Student: The target is a DUF4352 domain-containing protein from Clostridium, possibly just one domain of it: MKRILCIMLIGLNVMAFGCNQKPVDNKEKVTTESETNTYIDSLKKDSNQNKVIEIDKPFEVNTEHGSYNFMIKSVTKTDWWQRSKKNTEKTVILLNLECENIDFNNKDNTNYEGLMLYNAFTVKDENNYMLDHFSMSFDDVNMGSTPIPQNTKGKIYMPFVAENDISKVTITFNRGGTTSEIPVTE

The starting design is a 69-residue minibinder: GRELVLHPPDFNYALHMLRVYYHQIKQHPKGSPKREKYIRFAREILEKHEAEADDEYLKELREKIARLT

Modelled complex:
Amino acid sequence: MKRILCIMLIGLNVMAFGCNQKPVDNKEKVTTESETNTYIDSLKKDSNQNKVIEIDKPFEVNTEHGSYNFMIKSVTKTDWWQRSKKNTEKTVILLNLECENIDFNNKDNTNYEGLMLYNAFTVKDENNYMLDHFSMSFDDVNMGSTPIPQNTKGKIYMPFVAENDISKVTITFNRGGTTSEIPVTE
Amino acid sequence: GRELVLHPPDFNYALHMLRVYYHQIKQHPKGSPKREKYIRFAREILEKHEAEADDEYLKELREKIARLT
Repeated sequence: MKRILCIMLIGLNVMAFGCNQKPVDNKEKVTTESETNTYIDSLKKDSNQNKVIEIDKPFEVNTEHGSYNFMIKSVTKTDWWQRSKKNTEKTVILLNLECENIDFNNKDNTNYEGLMLYNAFTVKDENNYMLDHFSMSFDDVNMGSTPIPQNTKGKIYMPFVAENDISKVTITFNRGGTTSEIPVTE
Repeated sequence: GRELVLHPPDFNYALHMLRVYYHQIKQHPKGSPKREKYIRFAREILEKHEAEADDEYLKELREKIARLT
């Protein structure tokens, strides 16, 4: 029997509408601000609401804090995490992204500077389970923890935990837009 | 050997933010107000997660950040 996901579905809806409001343990303002931000937050949110995210095609994002784009390139299996592997039930996949921070800078964010896409995506497997981030890093590889400065392009390889037999994913952007099924390749 | 290490989401996010602060610290000169701010933020996360002090990823980040302070 699979675990109950009712709470996750409710959390997904909140996460889908809460743009950068849940990045860290820093406290947000009261509920009234959150409701207002949901309605009129991202001044350019309407321009992105119904877009389909296509692989290898830039997806433009316009916010009240500036603009950026990203391009989902592929989703690949990796053995970069292997040292002495004994676990055959789980593996790691990489979401391969390219992005460009045009002039995005959230001046109200005092925790870090630049464009952060770490929590920008919900990745689901072919059984509709949400994948958790995997914690790994290599020097000189942006695995989602290096903010992208304004007027800068980035290549990001963001790791997620997956079932060893994973074959496809669907990716939803937290400011709107969803891919079709993307094959997980070598 | 090591195996695939799976962390709870809140600890995973803490590791992510420590890496963010590691990079932010490196981007600012020694003694600058922003560098000192990001060092302070990293220390707060490390304090919050003392219960996970034996985690290998946390140990590595603690050492890397300490070398920058």

How does it sit?

Tutor: All structures and outcomes here are computed, and none comes from an experiment. The binder lies mostly against target loops. Its first helix runs across the target's Tyr112, Met116, Tyr118 and Ser145 to Pro147, its second meets Thr110 to Glu113, and its third reaches Ser135 and Asp139. Its N-terminal loop rests near the target's Phe134 and Val161.

Student: The first candidate combines Tyr13→Met, Tyr21→His, Lys34→Asn and Lys48→Arg. Tyr13 lies against target Tyr118, Tyr21 grazes Asn111, Lys34 forms a salt bridge with Glu113, and Lys48 has no lasting contact.

Tutor: Computed binding goes down sharply, and the binder cannot be placed reliably. Neutral asparagine cannot keep the salt bridge, which may matter, but any of the four could be responsible.

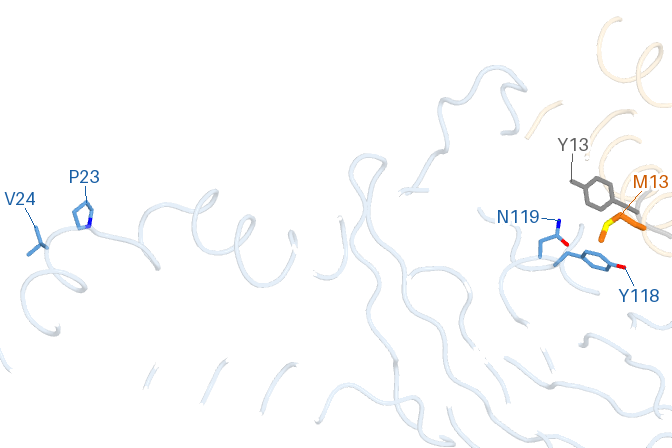
Close-up of Tyr13→Met near target Tyr118 and Asn119, with the old side chain gray, the new one orange and the target's residues blue. Dashes in these pictures mark polar contacts in a single prediction; the description keeps to bonds found in a majority of the models.

Student: What about Lys64→Arg? That third-helix lysine pairs with target Asp139.

Tutor: It is predicted to be harmless, with no gain, so the starting design stays. Arginine only brushes target Phe138, while binder Arg19 gains contact with Met136. The salt bridge seems dispensable, or else compensated.

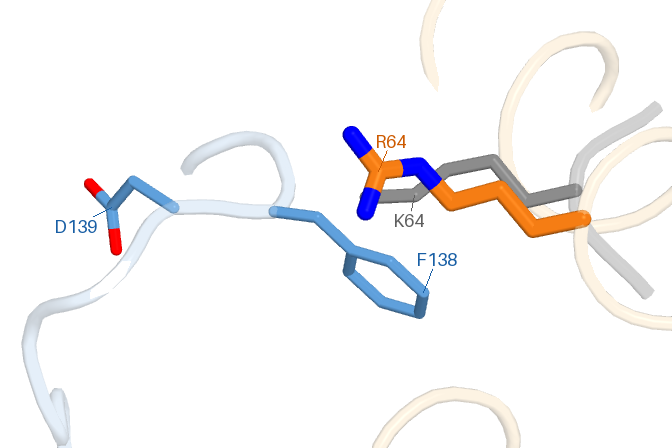
Close-up of Lys64→Arg with target Phe138 and Asp139.

Student: And Gln24→Asn with Tyr38→Glu? Both old residues rest on target Tyr112, and Gln24 hydrogen-bonds to the backbone of Glu113.

Tutor: The calculation strongly disfavors the pair and finds no dependable pose. Both replacements probably cover less of Tyr112, and glutamate brings a like charge toward Glu113.

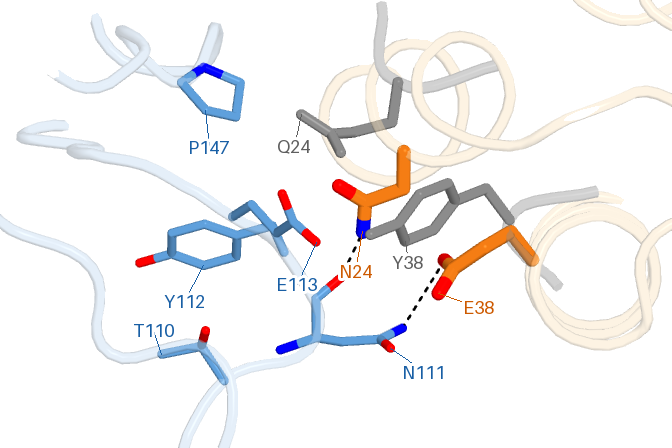
Close-up of Gln24→Asn and Tyr38→Glu with target Tyr112, Glu113 and Pro147.

Student: Suppose we take Tyr38→Ala and Lys64→Ala, at the contacts with target Tyr112 and Asp139.

Tutor: That is predicted to bind far more weakly, with no settled position. Since Lys64→Arg gives up the salt bridge at no cost, the missing tyrosine ring is the likelier cause.

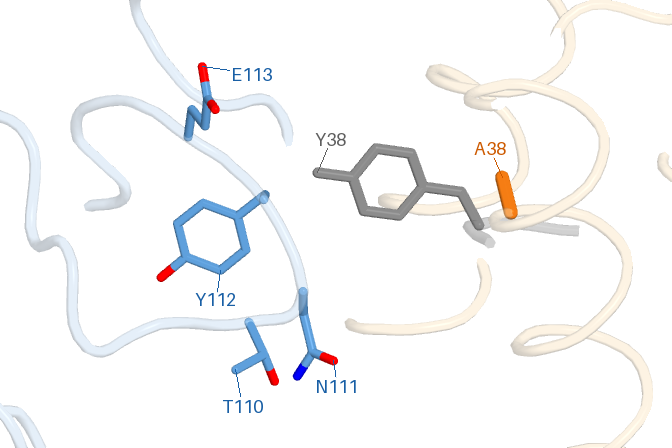
Close-up of Tyr38→Ala with target Thr110 to Glu113.

Student: In the N-terminal loop, Val5 skims target Phe134 and Leu6 sits against Val161. What do Val5→Ile and Leu6→Phe do?

Tutor: Computed binding goes down. Ile5 still skims Phe134, and Phe6 meets target Lys90, Phe134 and Val161, but the pose shifts. The added bulk may nudge the binder out of place.

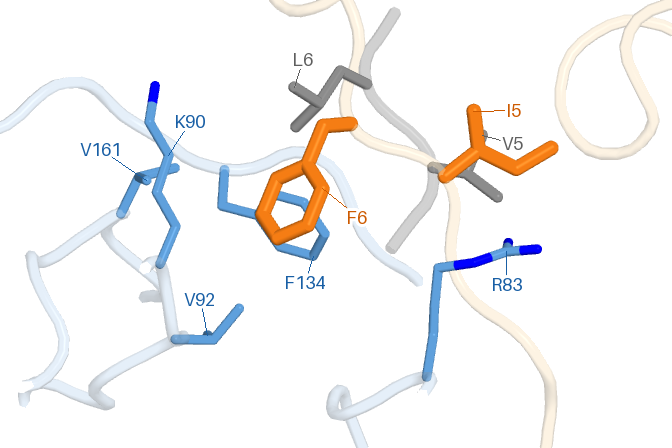
Close-up of Leu6→Phe and Val5→Ile with target Lys90, Phe134 and Val161.

Student: Next come Arg2→Val, Tyr13→Trp, Gln24→Leu and Lys34→Met. Arg2 grazes target Arg83, Tyr13 meets Tyr118, Gln24 contacts Tyr112 and Glu113, and Lys34 pairs with Glu113.

Tutor: The set is predicted to be very harmful, leaving the pose uncertain. Both the hydrogen bond and the salt bridge to Glu113 become impossible, though no single replacement can be blamed.

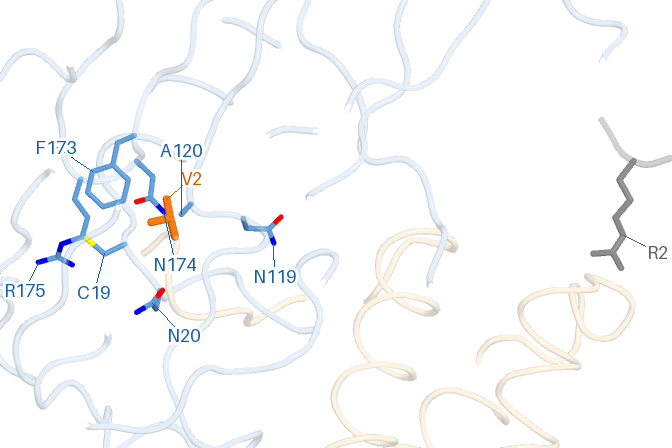
Close-up of Arg2→Val, with the variant laid onto the earlier design's pose and target Asn119, Phe173 and Arg175 drawn.

Student: What about Gln24→Met alone, at that first-helix contact with target Tyr112 and Glu113?

Tutor: It is predicted to bind more tightly and becomes the best design so far. Met24 nestles against target Tyr112, Glu113 and Pro147, and binder Tyr38 gains a hydrogen bond to Glu113. A flexible, nonpolar chain plausibly fills the space between the tyrosine and proline rings, outweighing the lost backbone bond.

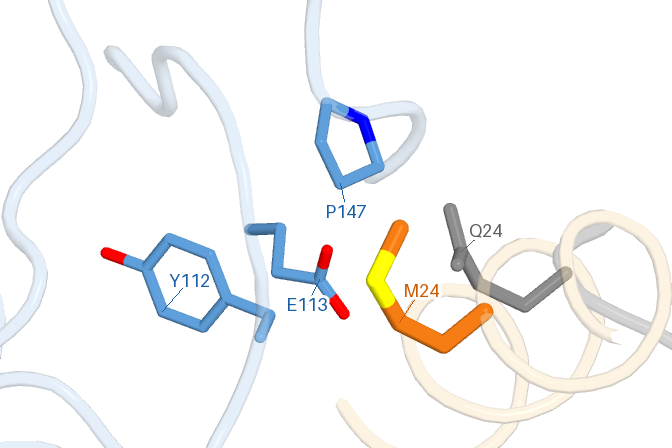
Close-up of Gln24→Met with target Tyr112, Glu113 and Pro147.

Student: Building on that, consider Leu4→Lys, Leu6→Ala, Met24→Phe and Tyr57→Ser. Here Leu4 brushes target Trp81, Leu6 meets Phe134 and Val161, Met24 has its new niche, and Tyr57 lies on Met136.

Tutor: Computed binding drops steeply, and no trustworthy pose emerges. A rigid ring may not fit where methionine does, and the other three replacements reduce nonpolar surface, so the cause stays open.

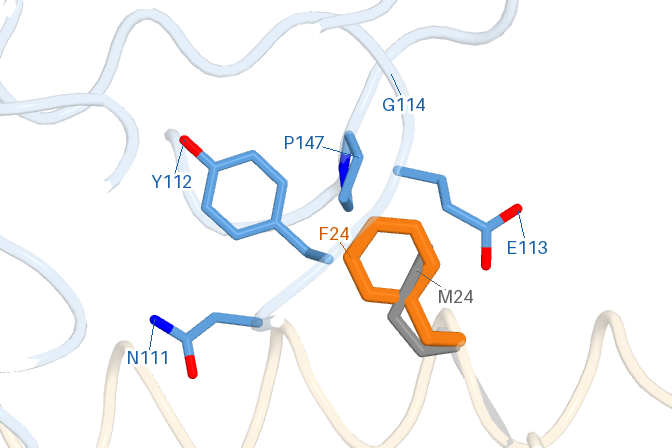
Close-up of Met24→Phe, laid onto the earlier design's pose, with target Tyr112, Glu113 and Pro147.

Student: How about His16→Phe and His28→Arg? His16 sits against target Met116, Tyr118 and Ser145, hydrogen-bonding to the serine. His28, in a loop, hydrogen-bonds to Glu113.

Tutor: They are heavily disfavored by the calculation. Phe16 keeps the same neighbors but cannot make the hydrogen bond. Arg28 forms a salt bridge with Glu113, yet binder Tyr38 loses its bond there, and Asn12 and Arg19 lose contacts too. Position 16 may need a polar ring, or arginine may disturb its surroundings.

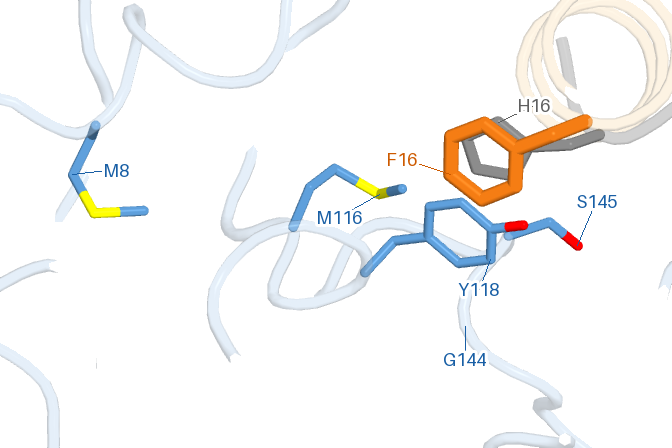
Close-up of His16→Phe with target Met116, Tyr118 and Ser145.

Student: And Leu6→Thr, where leucine touches target Phe134 and Val161?

Tutor: Computed binding holds about level, so it is not carried forward. Threonine keeps both contacts, while binder Leu4 reaches Val92 and Tyr21 settles against Asn111. This spot apparently accepts a smaller, more polar residue.

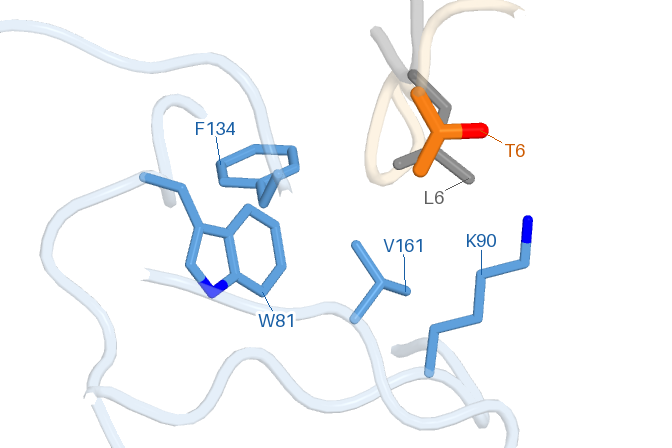
Close-up of Leu6→Thr with target Phe134 and Val161.

Student: The next candidate has Tyr13→Leu, His16→Ile, Met17→Val and Arg19→Asn, all in the first helix. Tyr13 and His16 share target Tyr118, His16 bonds to Ser145, Arg19 lies along Ser137 and Ser145, and Met17 has no regular partner.

Tutor: It is predicted to bind much more weakly and lacks a reliable pose. Isoleucine cannot bond to Ser145, and asparagine lacks arginine's reach. The branched isoleucine and valine may also weaken the helix.

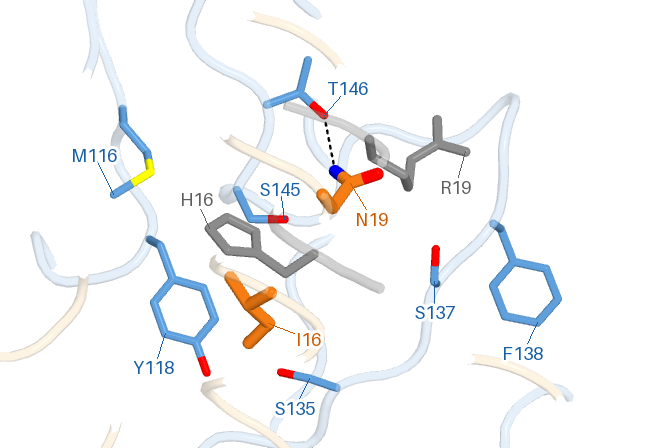
Close-up of His16→Ile and Arg19→Asn with target Met116, Tyr118, Ser137 and Ser145.

Student: What of Leu6→Ile with Phe41→Met? Leu6 contacts target Phe134 and Val161, and Phe41, in the second helix, just reaches Thr110 and Asn111.

Tutor: The pair is predicted to be harmless but no help, and is not kept. Ile6 meets target Trp81, Lys90 and Val161, Met41 rests on Asn111, and binder Tyr21 bonds to Asn111. The contacts don't explain why nothing is gained.

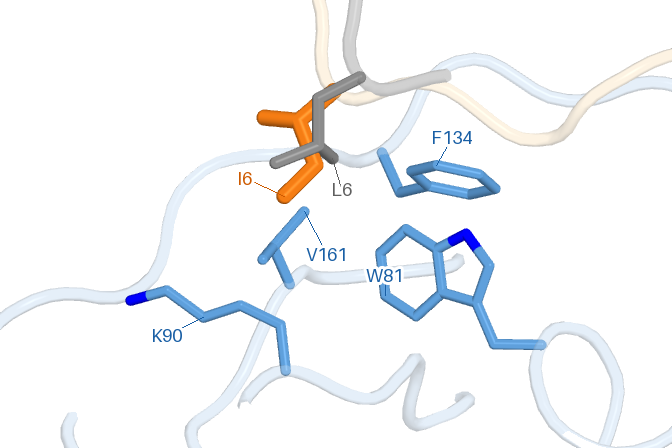
Close-up of Leu6→Ile with target Trp81, Lys90, Phe134 and Val161.

Student: Then Lys34→Asn with Tyr38→Lys? Both old residues engage target Glu113, and Tyr38 also covers Tyr112.

Tutor: Computed binding falls a long way, and the placement becomes uncertain. A lysine at 38 seemingly cannot make up for losing both the ring and the original salt bridge.

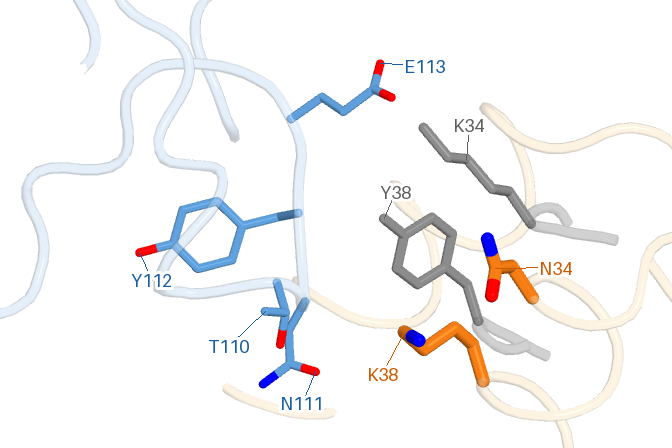
Close-up of Tyr38→Lys and Lys34→Asn with target Tyr112 and Glu113.

Student: What happens with Tyr13→Glu and Gln27→Arg? Tyr13 leans on target Tyr118, while Gln27, late in the first helix, has no consistent contact.

Tutor: The calculation favors them, and both join Met24 in the best design so far. Arg27 hydrogen-bonds to the backbone of target Pro147 and lies against Pro149, Glu13 lightly touches Tyr118 and Asn119, and binder Tyr21 closes on Asn111. Arginine's reach may extend the interface, though neither replacement is tested alone. A ring at 13 appears unnecessary.

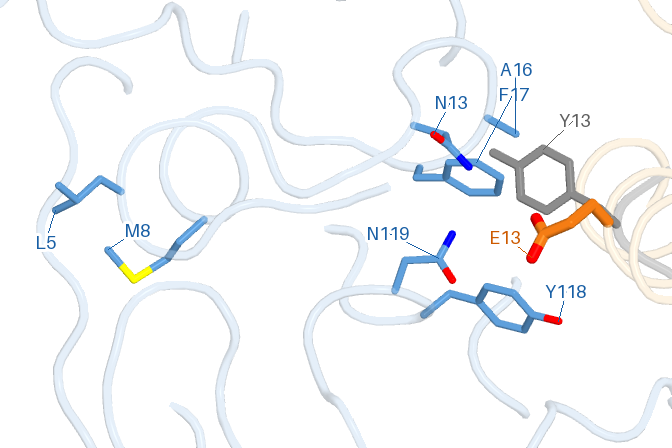
Close-up of Tyr13→Glu with target Tyr118 and Asn119.

Student: Now take Leu4→Ile and Tyr38→His. Leu4 rests on target Trp81 and Phe134, and Tyr38 covers Tyr112 and bonds to Glu113.

Tutor: This candidate is predicted to bind far more weakly. Ile4 adds contacts with target Lys90 and Val92, but His38 trades both its partners for the backbone of Asn111. Binder His28 and Lys34 lose contacts with Glu113, and Arg19 its bond to Ser135. Tyrosine probably helps organize the grip around Glu113.

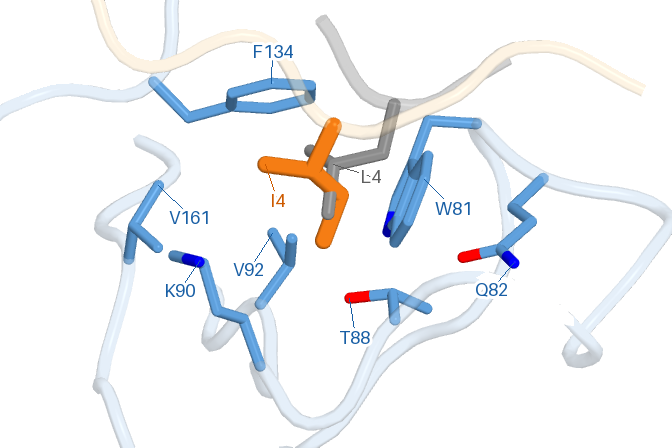
Close-up of Leu4→Ile with target Trp81, Lys90, Val92 and Phe134.

Student: How do Leu6→Glu, Phe41→Lys, Glu47→Ala and Tyr57→Leu fare? Leu6 meets target Phe134 and Val161, Phe41 grazes Thr110 and Asn111, Glu47 has no stable contact, and Tyr57 brushes Ser135.

Tutor: Computed binding goes up, and all four enter the best design so far. Lys41 hydrogen-bonds to target Asn111, Leu57 lies along Ser135 to Ser137, Glu6 keeps Val161, and Ala47 stays uninvolved. Binder Met17 gains Asn111, Glu60 bonds to Ser137, and Arg19 swaps Ser135 for the backbone of Met136. A hydrogen-bond donor at 41 and a more compact residue at 57 may suit these loops, but the credit cannot be divided.

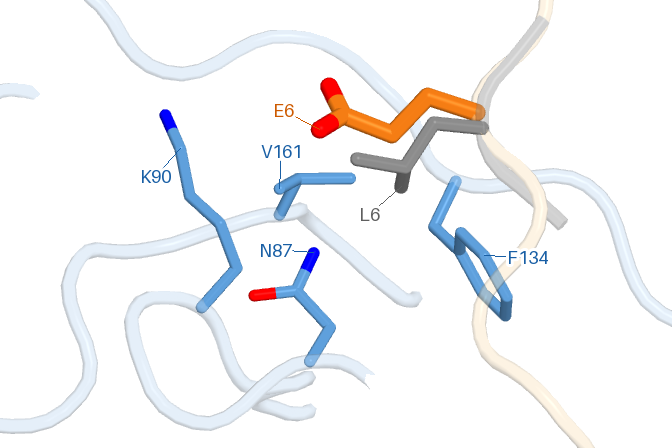
Close-up of Leu6→Glu with target Lys90, Phe134 and Val161.

Student: Consider Leu4→Gly, His7→Asn, His16→Asn and Glu60→Leu. Leu4 touches target Phe134, His7 skims Ser135, and His16 holds Met116, Tyr118 and Ser145. Glu60 bonds to Ser137 but sits near the like charge of Asp139.

Tutor: Together they are predicted to be very harmful. Gly4 and Asn7 make no lasting contact, Leu60 only brushes Ser137, and binder Glu6 and Met17 lose their partners. Asn16 keeps Tyr118 and the Ser145 bond but loses Met116. These losses probably outweigh any relief of charge repulsion.

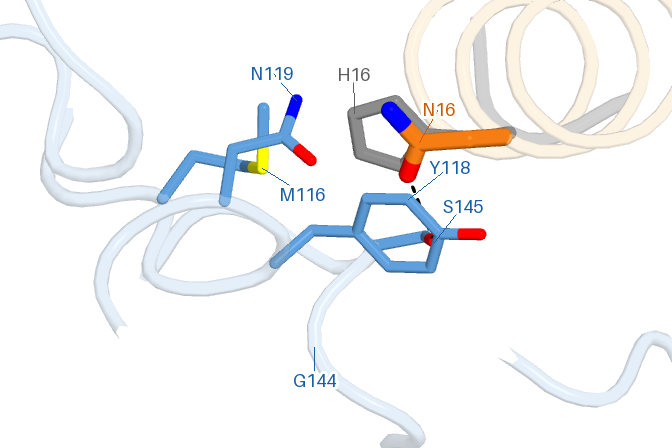
Close-up of His16→Asn with target Met116, Tyr118 and Ser145.

Student: And Gly1→Thr, Leu15→Ala, Lys37→Val and Lys41→Glu? Gly1 has no regular partner, Leu15 grazes target Ser135, Lys37 bonds to the backbone of Thr110, and Lys41 bonds to Asn111.

Tutor: That is predicted to bind more weakly. Thr1 skims target Trp80 and Gln82, and Ala15 still grazes Ser135. Val37 loses contact and Glu41 only brushes Asn111, while binder Met17, Tyr21 and Tyr38 lose links to Asn111 or Glu113. The two lysines likely help hold this loop.

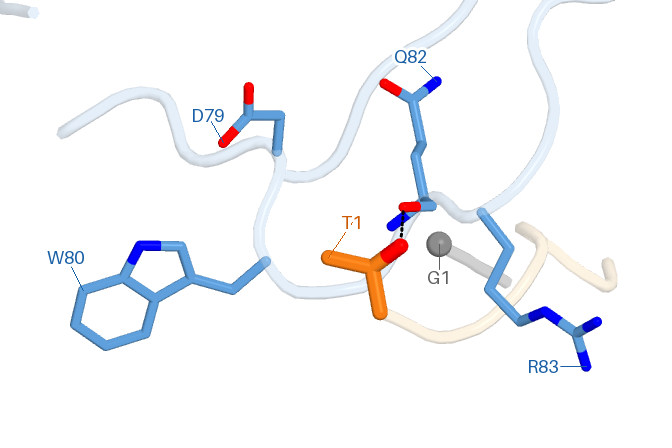
Close-up of Gly1→Thr with target Trp80 and Gln82.

Student: Which design is best overall?

Tutor: The one carrying Leu6→Glu, Tyr13→Glu, Gln24→Met, Gln27→Arg, Phe41→Lys, Glu47→Ala and Tyr57→Leu. It is predicted to bind far more tightly than the start, with a confidently modelled interface: GRELVEHPPDFNEALHMLRVYYHMIKRHPKGSPKREKYIRKAREILAKHEAEADDELLKELREKIARLT

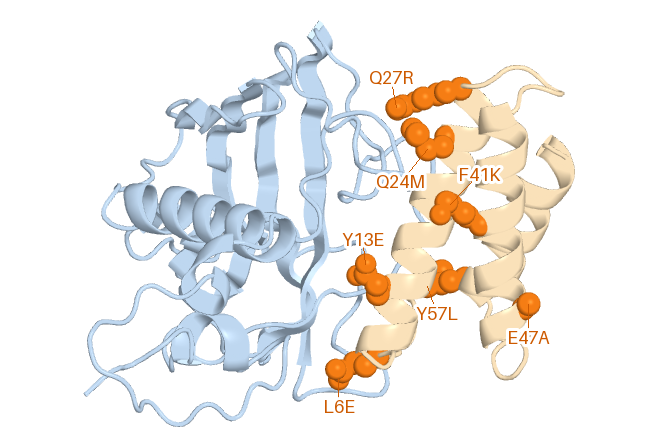
The whole final complex, with the target pale blue, the binder pale orange and side chains that differ from the start as orange spheres.

Student: So what does this target want from a binder?

Tutor: The predictions favor a close hold on the target's Thr110 to Glu113 loop and the stretch from Ser145 to Pro149. Flexible, nonpolar Met24 between Tyr112 and Pro147 is the only gain shown by a lone replacement. Around it, they favor the binder's Tyr38 for its ring and hydroxyl, Lys34 for its charge, and Lys37 and Lys41 as long hydrogen-bond donors. His16 offers both a ring and a bond to Ser145, Arg27 reaches the target's prolines, and Leu57 fits along Ser135 to Ser137. Position 6 accepts varied side chains, 13 can be polar, and 64 takes lysine or arginine.

The predictions argue against replacing His16 or Tyr38, removing the positive charges facing the Glu113 loop, or adding bulk at 5 and 6, although these warnings all rest on combined replacements.